Sequence changes in a nanobody against a Saccharibacter peroxiredoxin

The target was a peroxiredoxin from Saccharibacter, and the sequence used may be only one domain of it. Both the structures and the verdicts on binding described here were computed by structure prediction; none was measured at the bench. Residues are numbered sequentially along each chain.

Target sequence: MSVLMYDVGITLSDCSWERHHHAFTLACSFLALNRSVLIFAGGRSVLTLSEKMEGLDGALSDDLLKARQIPSLRELRDAIISLGGAFMACETGMKMAGLSSDDLMAGIRVRGMVSFLTEVGSHPIMTL

Starting nanobody sequence: EVQLVESGGGLVQAGGSLRLSCVASGITVEDNFLAWYRQPPGNERDWVATIYKSLKLYADSVKGRFTVSRDNAKNTLYLQMNSLEPEDTATYYCWDYQNKIWGQGTLVTVSS

The predicted pose of the binder on its target:
Amino acid sequence: MSVLMYDVGITLSDCSWERHHHAFTLACSFLALNRSVLIFAGGRSVLTLSEKMEGLDGALSDDLLKARQIPSLRELRDAIISLGGAFMACETGMKMAGLSSDDLMAGIRVRGMVSFLTEVGSHPIMTL
Amino acid sequence: EVQLVESGGGLVQAGGSLRLSCVASGITVEDNFLAWYRQPPGNERDWVATIYKSLKLYADSVKGRFTVSRDNAKNTLYLQMNSLEPEDTATYYCWDYQNKIWGQGTLVTVSS
Repeated sequence: MSVLMYDVGITLSDCSWERHHHAFTLACSFLALNRSVLIFAGGRSVLTLSEKMEGLDGALSDDLLKARQIPSLRELRDAIISLGGAFMACETGMKMAGLSSDDLMAGIRVRGMVSFLTEVGSHPIMTL
Repeated sequence: EVQLVESGGGLVQAGGSLRLSCVASGITVEDNFLAWYRQPPGNERDWVATIYKSLKLYADSVKGRFTVSRDNAKNTLYLQMNSLEPEDTATYYCWDYQNKIWGQGTLVTVSS
């Protein structure tokens, strides 16, 4: 019924592992401070929302992350969802990445940029 | 039912250390998103640190001095506080984000 008004919107448009690691850490930080977050995965950023989370550029290995006590991108994604953050997959991005809705983790909405803007309203939007 | 019970607070001299404990029941510290908050006398609760799996986040005021950790076998969350300062004086609470449950708090007093 009510349209959710997220406190901050974050948009991404590439498949850079490091950029997403930074952006997802930022999202977790907002959520830890009780600020709601909506993330719009444009372009090939939609790959970060797939079940397999494959095809990202520059990914650090799981062994390196564990050795340096750095959370994995999957751990960060799970944390965002667990704290009530939300993701939207860009419809055009799905086509660019060759993904169907069946490739996405459960509960991810495939929407356009206007839907993202509507749910953030007049609150800040960051492009990373 | 979910319960969080803090302990380990007390009086300590500036520059000293304390380790706080938060024993959980009804949840597992391994699977839950948990935080430490503190409430200085006469002030609002301030966020201190958050832990989830490998993710650890800290307030700027405590970075480098405080460390959050957990012991899954004891189902306990810890806050190691080093280089304590008088402004760290507060009642410290643990918080479960999923169930929205606070512990009862444990008082830390740092004297100069």

The first mutant carried Ser54→Arg in CDR2 of the nanobody. In the starting design, Ser54 rested against the target's Pro71 and hydrogen-bonded to its Glu75. The modelled interaction got stronger, and the mutant became the incumbent. Arg54 now lay against Lys66, Ile70 and Pro71, its side chain hydrogen-bonded to the backbone of Ile70, and it formed a salt bridge with Glu75. The likely reason is that a long, positively charged side chain suits an acidic partner better than a short neutral one.

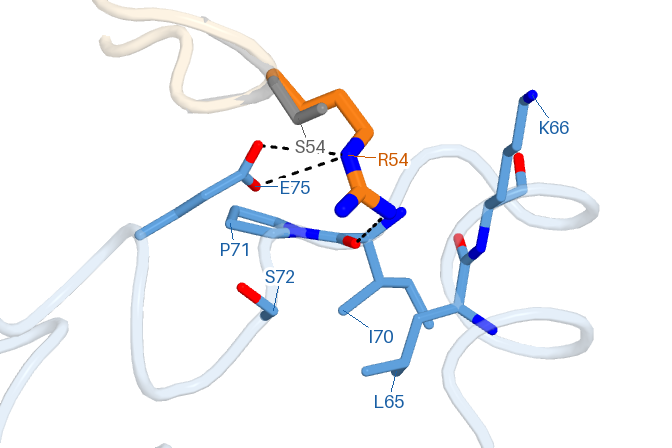
Close-up of Ser54→Arg, with the old side chain in gray, the new one in orange and the target's Leu65, Lys66, Ile70, Pro71, Ser72 and Glu75 in blue. Each close-up shows one of several predicted models, with close polar atoms joined by dashes; the text follows the consensus of the predictions, so the two can differ.

Next came Tyr97→Phe, in CDR3. In the incumbent, the side chain of Tyr97 hydrogen-bonded to the backbone of the target's Ala32 and packed against Ala32 and Leu83. The replacement was predicted to destabilize the complex severely, and the incumbent stayed. The model gave no reliable placement for Phe97, so its contacts cannot be described. Phenylalanine keeps the aromatic ring but lacks the hydroxyl, which suggests that the lost hydrogen bond mattered.

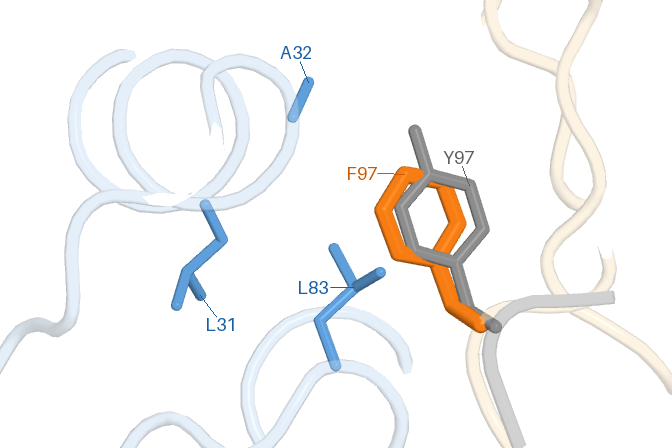
Close-up of Tyr97→Phe, with the target's Leu31, Ala32 and Leu83.

The third mutant returned to CDR2 with Arg54→Tyr, replacing the side chain that held the salt bridge with Glu75 and the hydrogen bond to the backbone of Ile70. Predicted binding was weaker than the incumbent's, which was retained. Tyr54 packed against Gln69, Ile70 and Pro71, and the binder's Leu57 picked up a contact with Ser29, but the salt bridge and the hydrogen bond were gone. Tyrosine offers surface without positive charge, and that probably did not make up for the lost polar contacts.

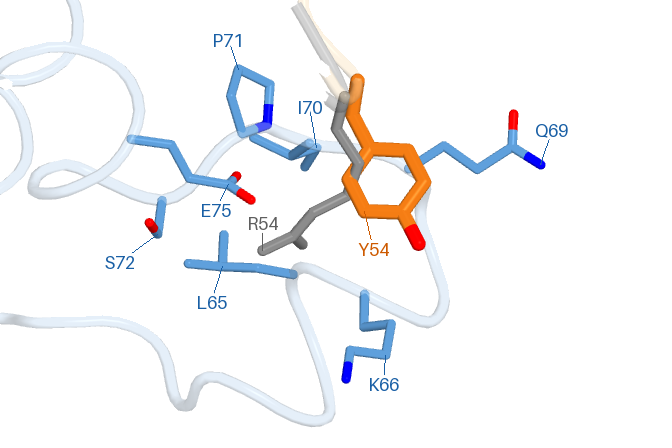
Close-up of Arg54→Tyr, with the target's Leu65, Lys66, Gln69, Ile70, Pro71, Ser72 and Glu75.

Tyr52→Val was tried next, also in CDR2. Tyr52 lay against the target's Ala79, its only listed contact. The mutant was expected to be a far weaker binder, and the incumbent was kept. No dependable pose was obtained for Val52. Valine is smaller and has neither an aromatic ring nor a hydroxyl, so the loss of either or both may be to blame.

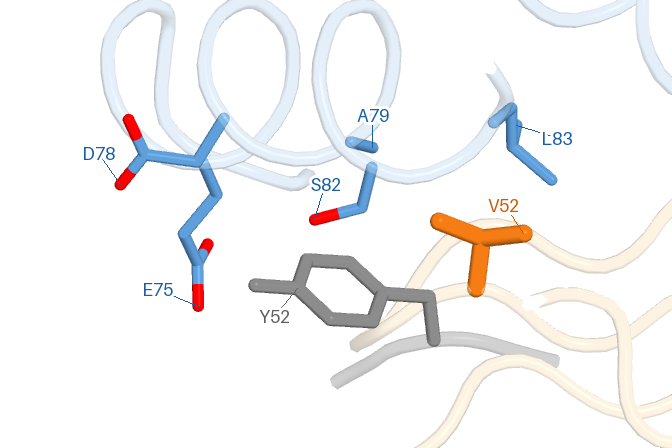
Close-up of Tyr52→Val, with the target's Glu75, Asp78, Ala79, Ser82 and Leu83.

Tyr97→Lys took up the CDR3 position again, where the tyrosine's hydrogen bond to the backbone of Ala32 and its packing on Ala32 and Leu83 were at stake. The modelled interface deteriorated, though less drastically than with phenylalanine, and the incumbent stood. Lys97 kept only the contact with Leu83. Losing the aromatic ring and the hydrogen bond together probably explains the decline; the contacts do not show why lysine fared less badly than phenylalanine.

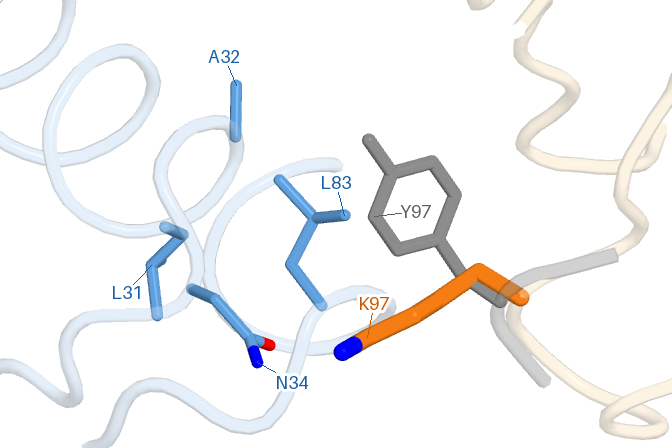
Close-up of Tyr97→Lys, with the target's Leu31, Ala32, Asn34 and Leu83.

In the following mutant, Tyr52→Ala cut back the CDR2 side chain that packed on Ala79. Predicted binding was much weaker, and the design was not carried forward. Again the model could not settle on a pose. Alanine removes nearly all of the side chain, so lost contact surface is a plausible cause.

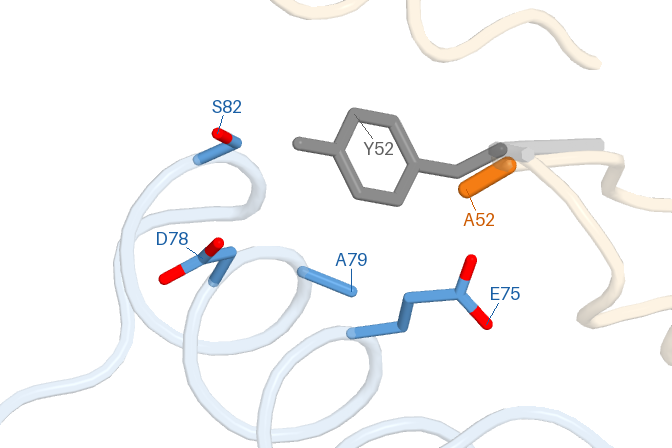
Close-up of Tyr52→Ala, with the target's Glu75, Asp78, Ala79 and Ser82.

Tyr97→Val then placed a small hydrophobic residue where Tyr97 had bonded to the backbone of Ala32 and packed on Ala32 and Leu83. The replacement was predicted to destabilize the complex by a wide margin, leaving the incumbent in place. The position of Val97 could not be modelled with confidence. Its side chain is smaller and cannot hydrogen-bond, which fits the result.

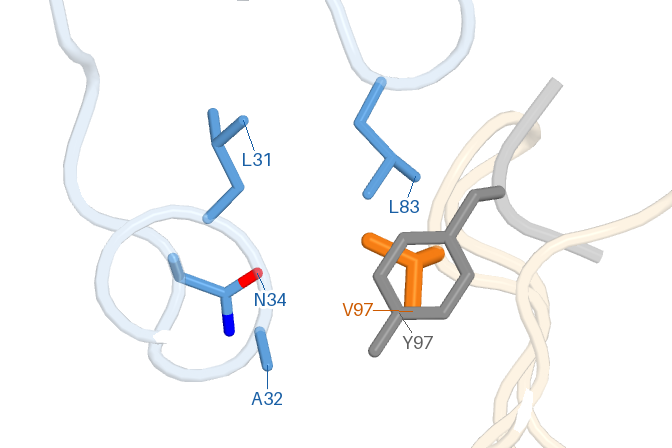
Close-up of Tyr97→Val, with the target's Leu31, Ala32, Asn34 and Leu83.

Leu55→Val tested a neighbouring CDR2 residue, which packed against the target's Cys28, Pro71 and Leu76. The modelled interaction got weaker, and the incumbent was retained. Val55 touched Pro71, Glu75 and Leu76 but no longer Cys28, while the binder's Arg54 gained packing on Glu75 and lost it on Ile70. The shorter side chain probably filled the space near Cys28 less well.

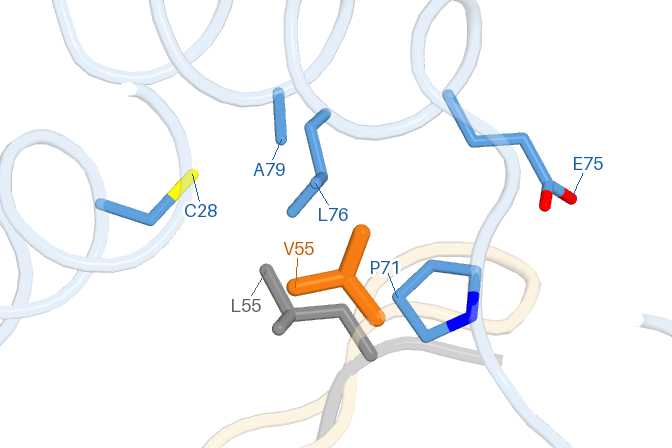
Close-up of Leu55→Val, with the target's Cys28, Pro71, Glu75, Leu76 and Ala79.

The ninth mutant carried Phe33→Trp in CDR1. Phe33 had packed against the target's Ala79 and Leu83. The modelled interface improved, and this mutant, which also held Arg54, became the new incumbent. Trp33 kept both contacts and added Cys28 and Ala32; its side chain also hydrogen-bonded to the backbone of Ala79 and to Ser82. Tryptophan is larger than phenylalanine and can hydrogen-bond through its side chain, and both properties may have helped.

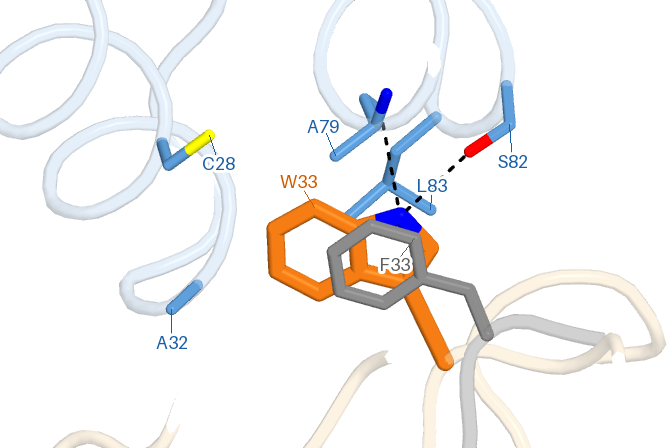
Close-up of Phe33→Trp, with the target's Cys28, Ala32, Ala79, Ser82 and Leu83.

On this background, Leu55→Phe was introduced in CDR2. Leu55 now packed against Cys28 and Pro71. The mutant was expected to be a stronger binder and replaced the incumbent. Phe55 kept Cys28, gave up Pro71 and reached Leu76, while Arg54 gained packing on Glu75. A larger, aromatic side chain seems to suit this hydrophobic patch.

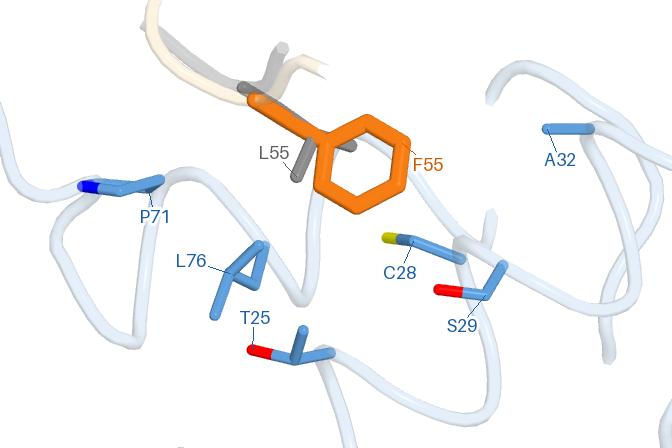
Close-up of Leu55→Phe, with the target's Thr25, Cys28, Ser29, Ala32, Pro71 and Leu76.

Phe55→Trp enlarged the same side chain further, starting from a phenylalanine that packed on Cys28 and Leu76. Predicted binding was far weaker, and the incumbent held. Trp55 had no pose that could be trusted. The extra bulk may have been more than the site could take.

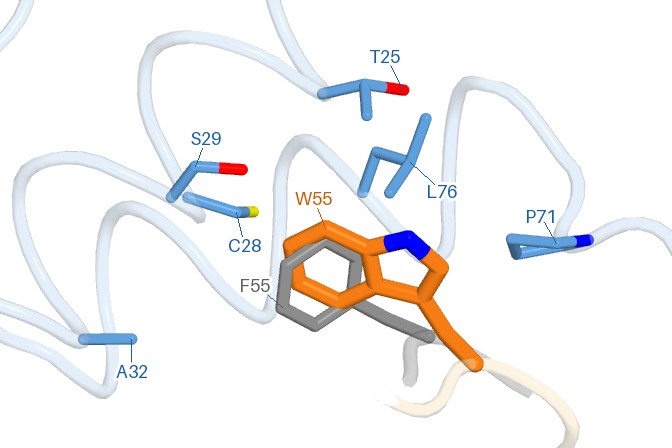
Close-up of Phe55→Trp, with the target's Thr25, Cys28, Ser29, Ala32, Pro71 and Leu76.

With Phe55→Asn, a small polar side chain took the place of the ring that packed on Cys28 and Leu76. The modelled interface deteriorated sharply, so the incumbent remained. No credible placement emerged for Asn55. A polar amide is probably a poor substitute for hydrophobic surface here.

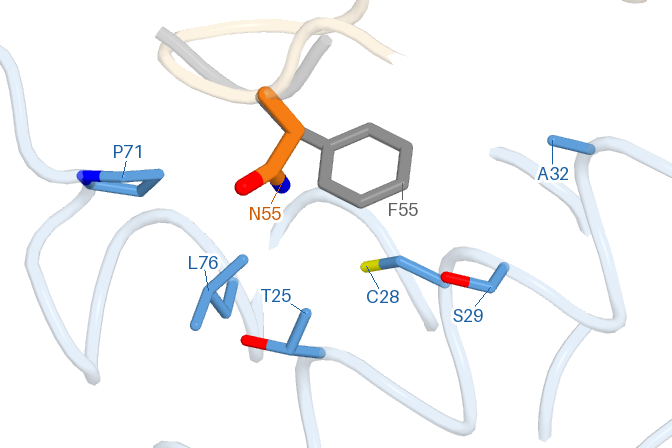
Close-up of Phe55→Asn, laid onto the earlier design's pose, with the target's Thr25, Cys28, Ser29, Ala32, Pro71 and Leu76.

Tyr97→Leu was the next replacement in CDR3, where the tyrosine still hydrogen-bonded to the backbone of Ala32 and packed on Ala32 and Leu83. It was predicted to destabilize the complex strongly, and it was set aside. Leu97 could not be placed reliably. Leucine is hydrophobic but neither aromatic nor able to hydrogen-bond through its side chain, in keeping with the phenylalanine and valine results.

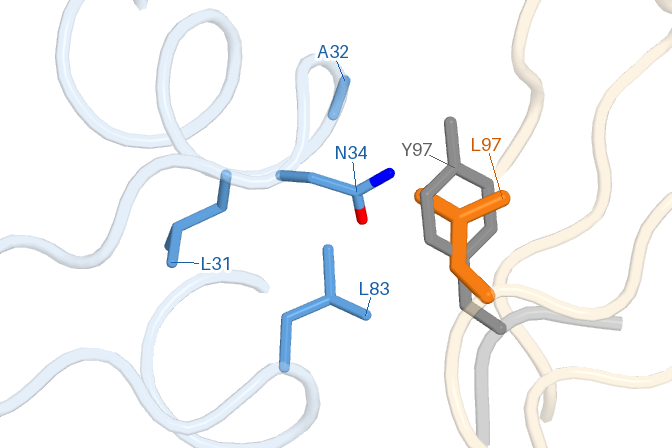
Close-up of Tyr97→Leu, with the target's Leu31, Ala32, Asn34 and Leu83.

Tyr52→Trp put a larger aromatic residue at the CDR2 position that packed on Ala79. The mutant was expected to be a much weaker binder than the incumbent, which was kept. The model offered no firm pose. Either the greater size or the missing hydroxyl could be responsible.

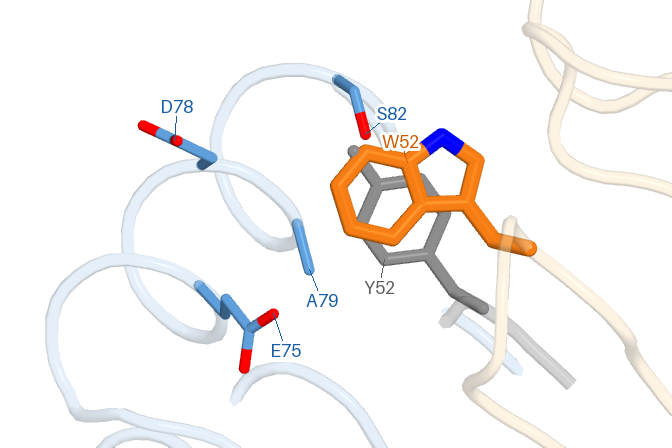
Close-up of Tyr52→Trp, with the target's Glu75, Asp78, Ala79 and Ser82.

Tyr52→Phe made a finer change at that position, removing only the hydroxyl from the ring that lay against Ala79. The modelled interaction got much weaker, and the incumbent was unchanged. Phe52 had no confident placement either. The hydroxyl appears to matter, but Tyr52 had no listed hydrogen bond to the target, so the contacts do not explain why.

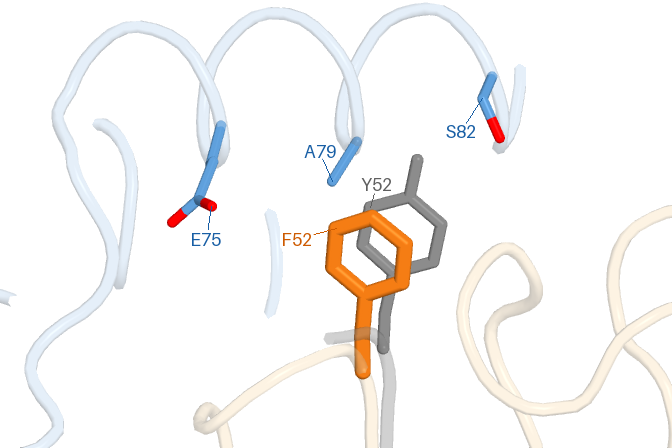
Close-up of Tyr52→Phe, with the target's Glu75, Ala79 and Ser82.

The last mutant carried Arg54→Lys. In the incumbent, Arg54 packed on Lys66, Gln69, Ile70, Pro71 and Glu75, and its side chain hydrogen-bonded to the backbone of Ile70 and formed a salt bridge with Glu75; its own backbone also hydrogen-bonded to Glu75. Predicted binding was far weaker, and the incumbent stood. Lys54 could not be positioned with confidence. Lysine keeps the positive charge but has fewer groups for hydrogen bonding, so charge alone was probably not enough.

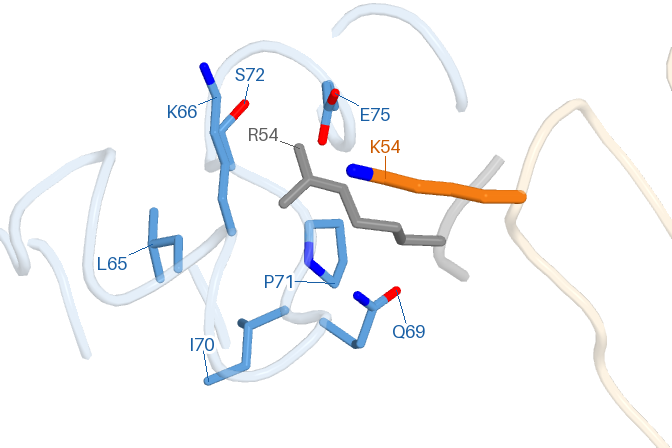
Close-up of Arg54→Lys, with the target's Leu65, Lys66, Gln69, Ile70, Pro71, Ser72 and Glu75.

The best design overall was therefore the incumbent carrying Ser54→Arg/Phe33→Trp/Leu55→Phe, predicted to bind far more strongly than the starting nanobody.

Final nanobody sequence: EVQLVESGGGLVQAGGSLRLSCVASGITVEDNWLAWYRQPPGNERDWVATIYKRFKLYADSVKGRFTVSRDNAKNTLYLQMNSLEPEDTATYYCWDYQNKIWGQGTLVTVSS

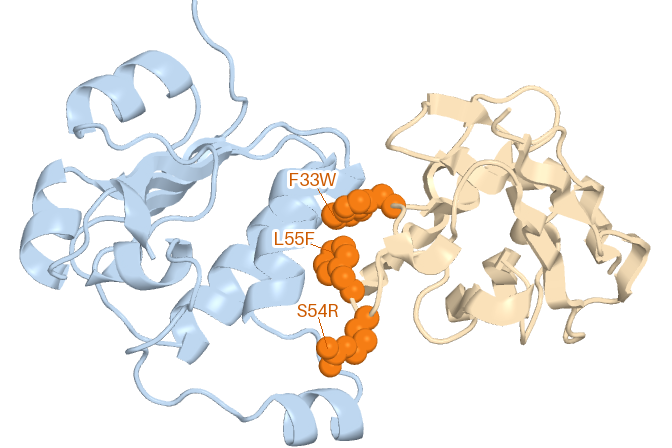
The whole final complex, with the target in pale blue, the binder in pale orange and the side chains that differ from the start as orange spheres.

For this target, the predictions favor a binder that combines aromatic packing with a few well-placed polar contacts. At position 54, facing Glu75 and the backbone of Ile70, they favor arginine: serine and tyrosine were both predicted to be weaker, and lysine's charge did not suffice. At position 33, tryptophan was preferred to phenylalanine, the only alternative tried, beside Cys28, Ala32, Ala79, Ser82 and Leu83. Position 55, near Cys28 and Leu76, calls for a hydrophobic side chain of the right size: phenylalanine was favored over leucine, whereas valine, tryptophan and asparagine all lost ground, though valine was tried before Trp33 was in place. Tyrosine is best left alone at position 97, where it combines packing on Ala32 and Leu83 with a hydrogen bond to the backbone of Ala32; none of the four replacements matched it. The same holds at position 52, against Ala79, where even phenylalanine was predicted to fail, for reasons the contacts leave open. What to avoid, then, is trimming these side chains, removing the tyrosine hydroxyls, or assuming that a larger ring or a matching charge will serve equally well.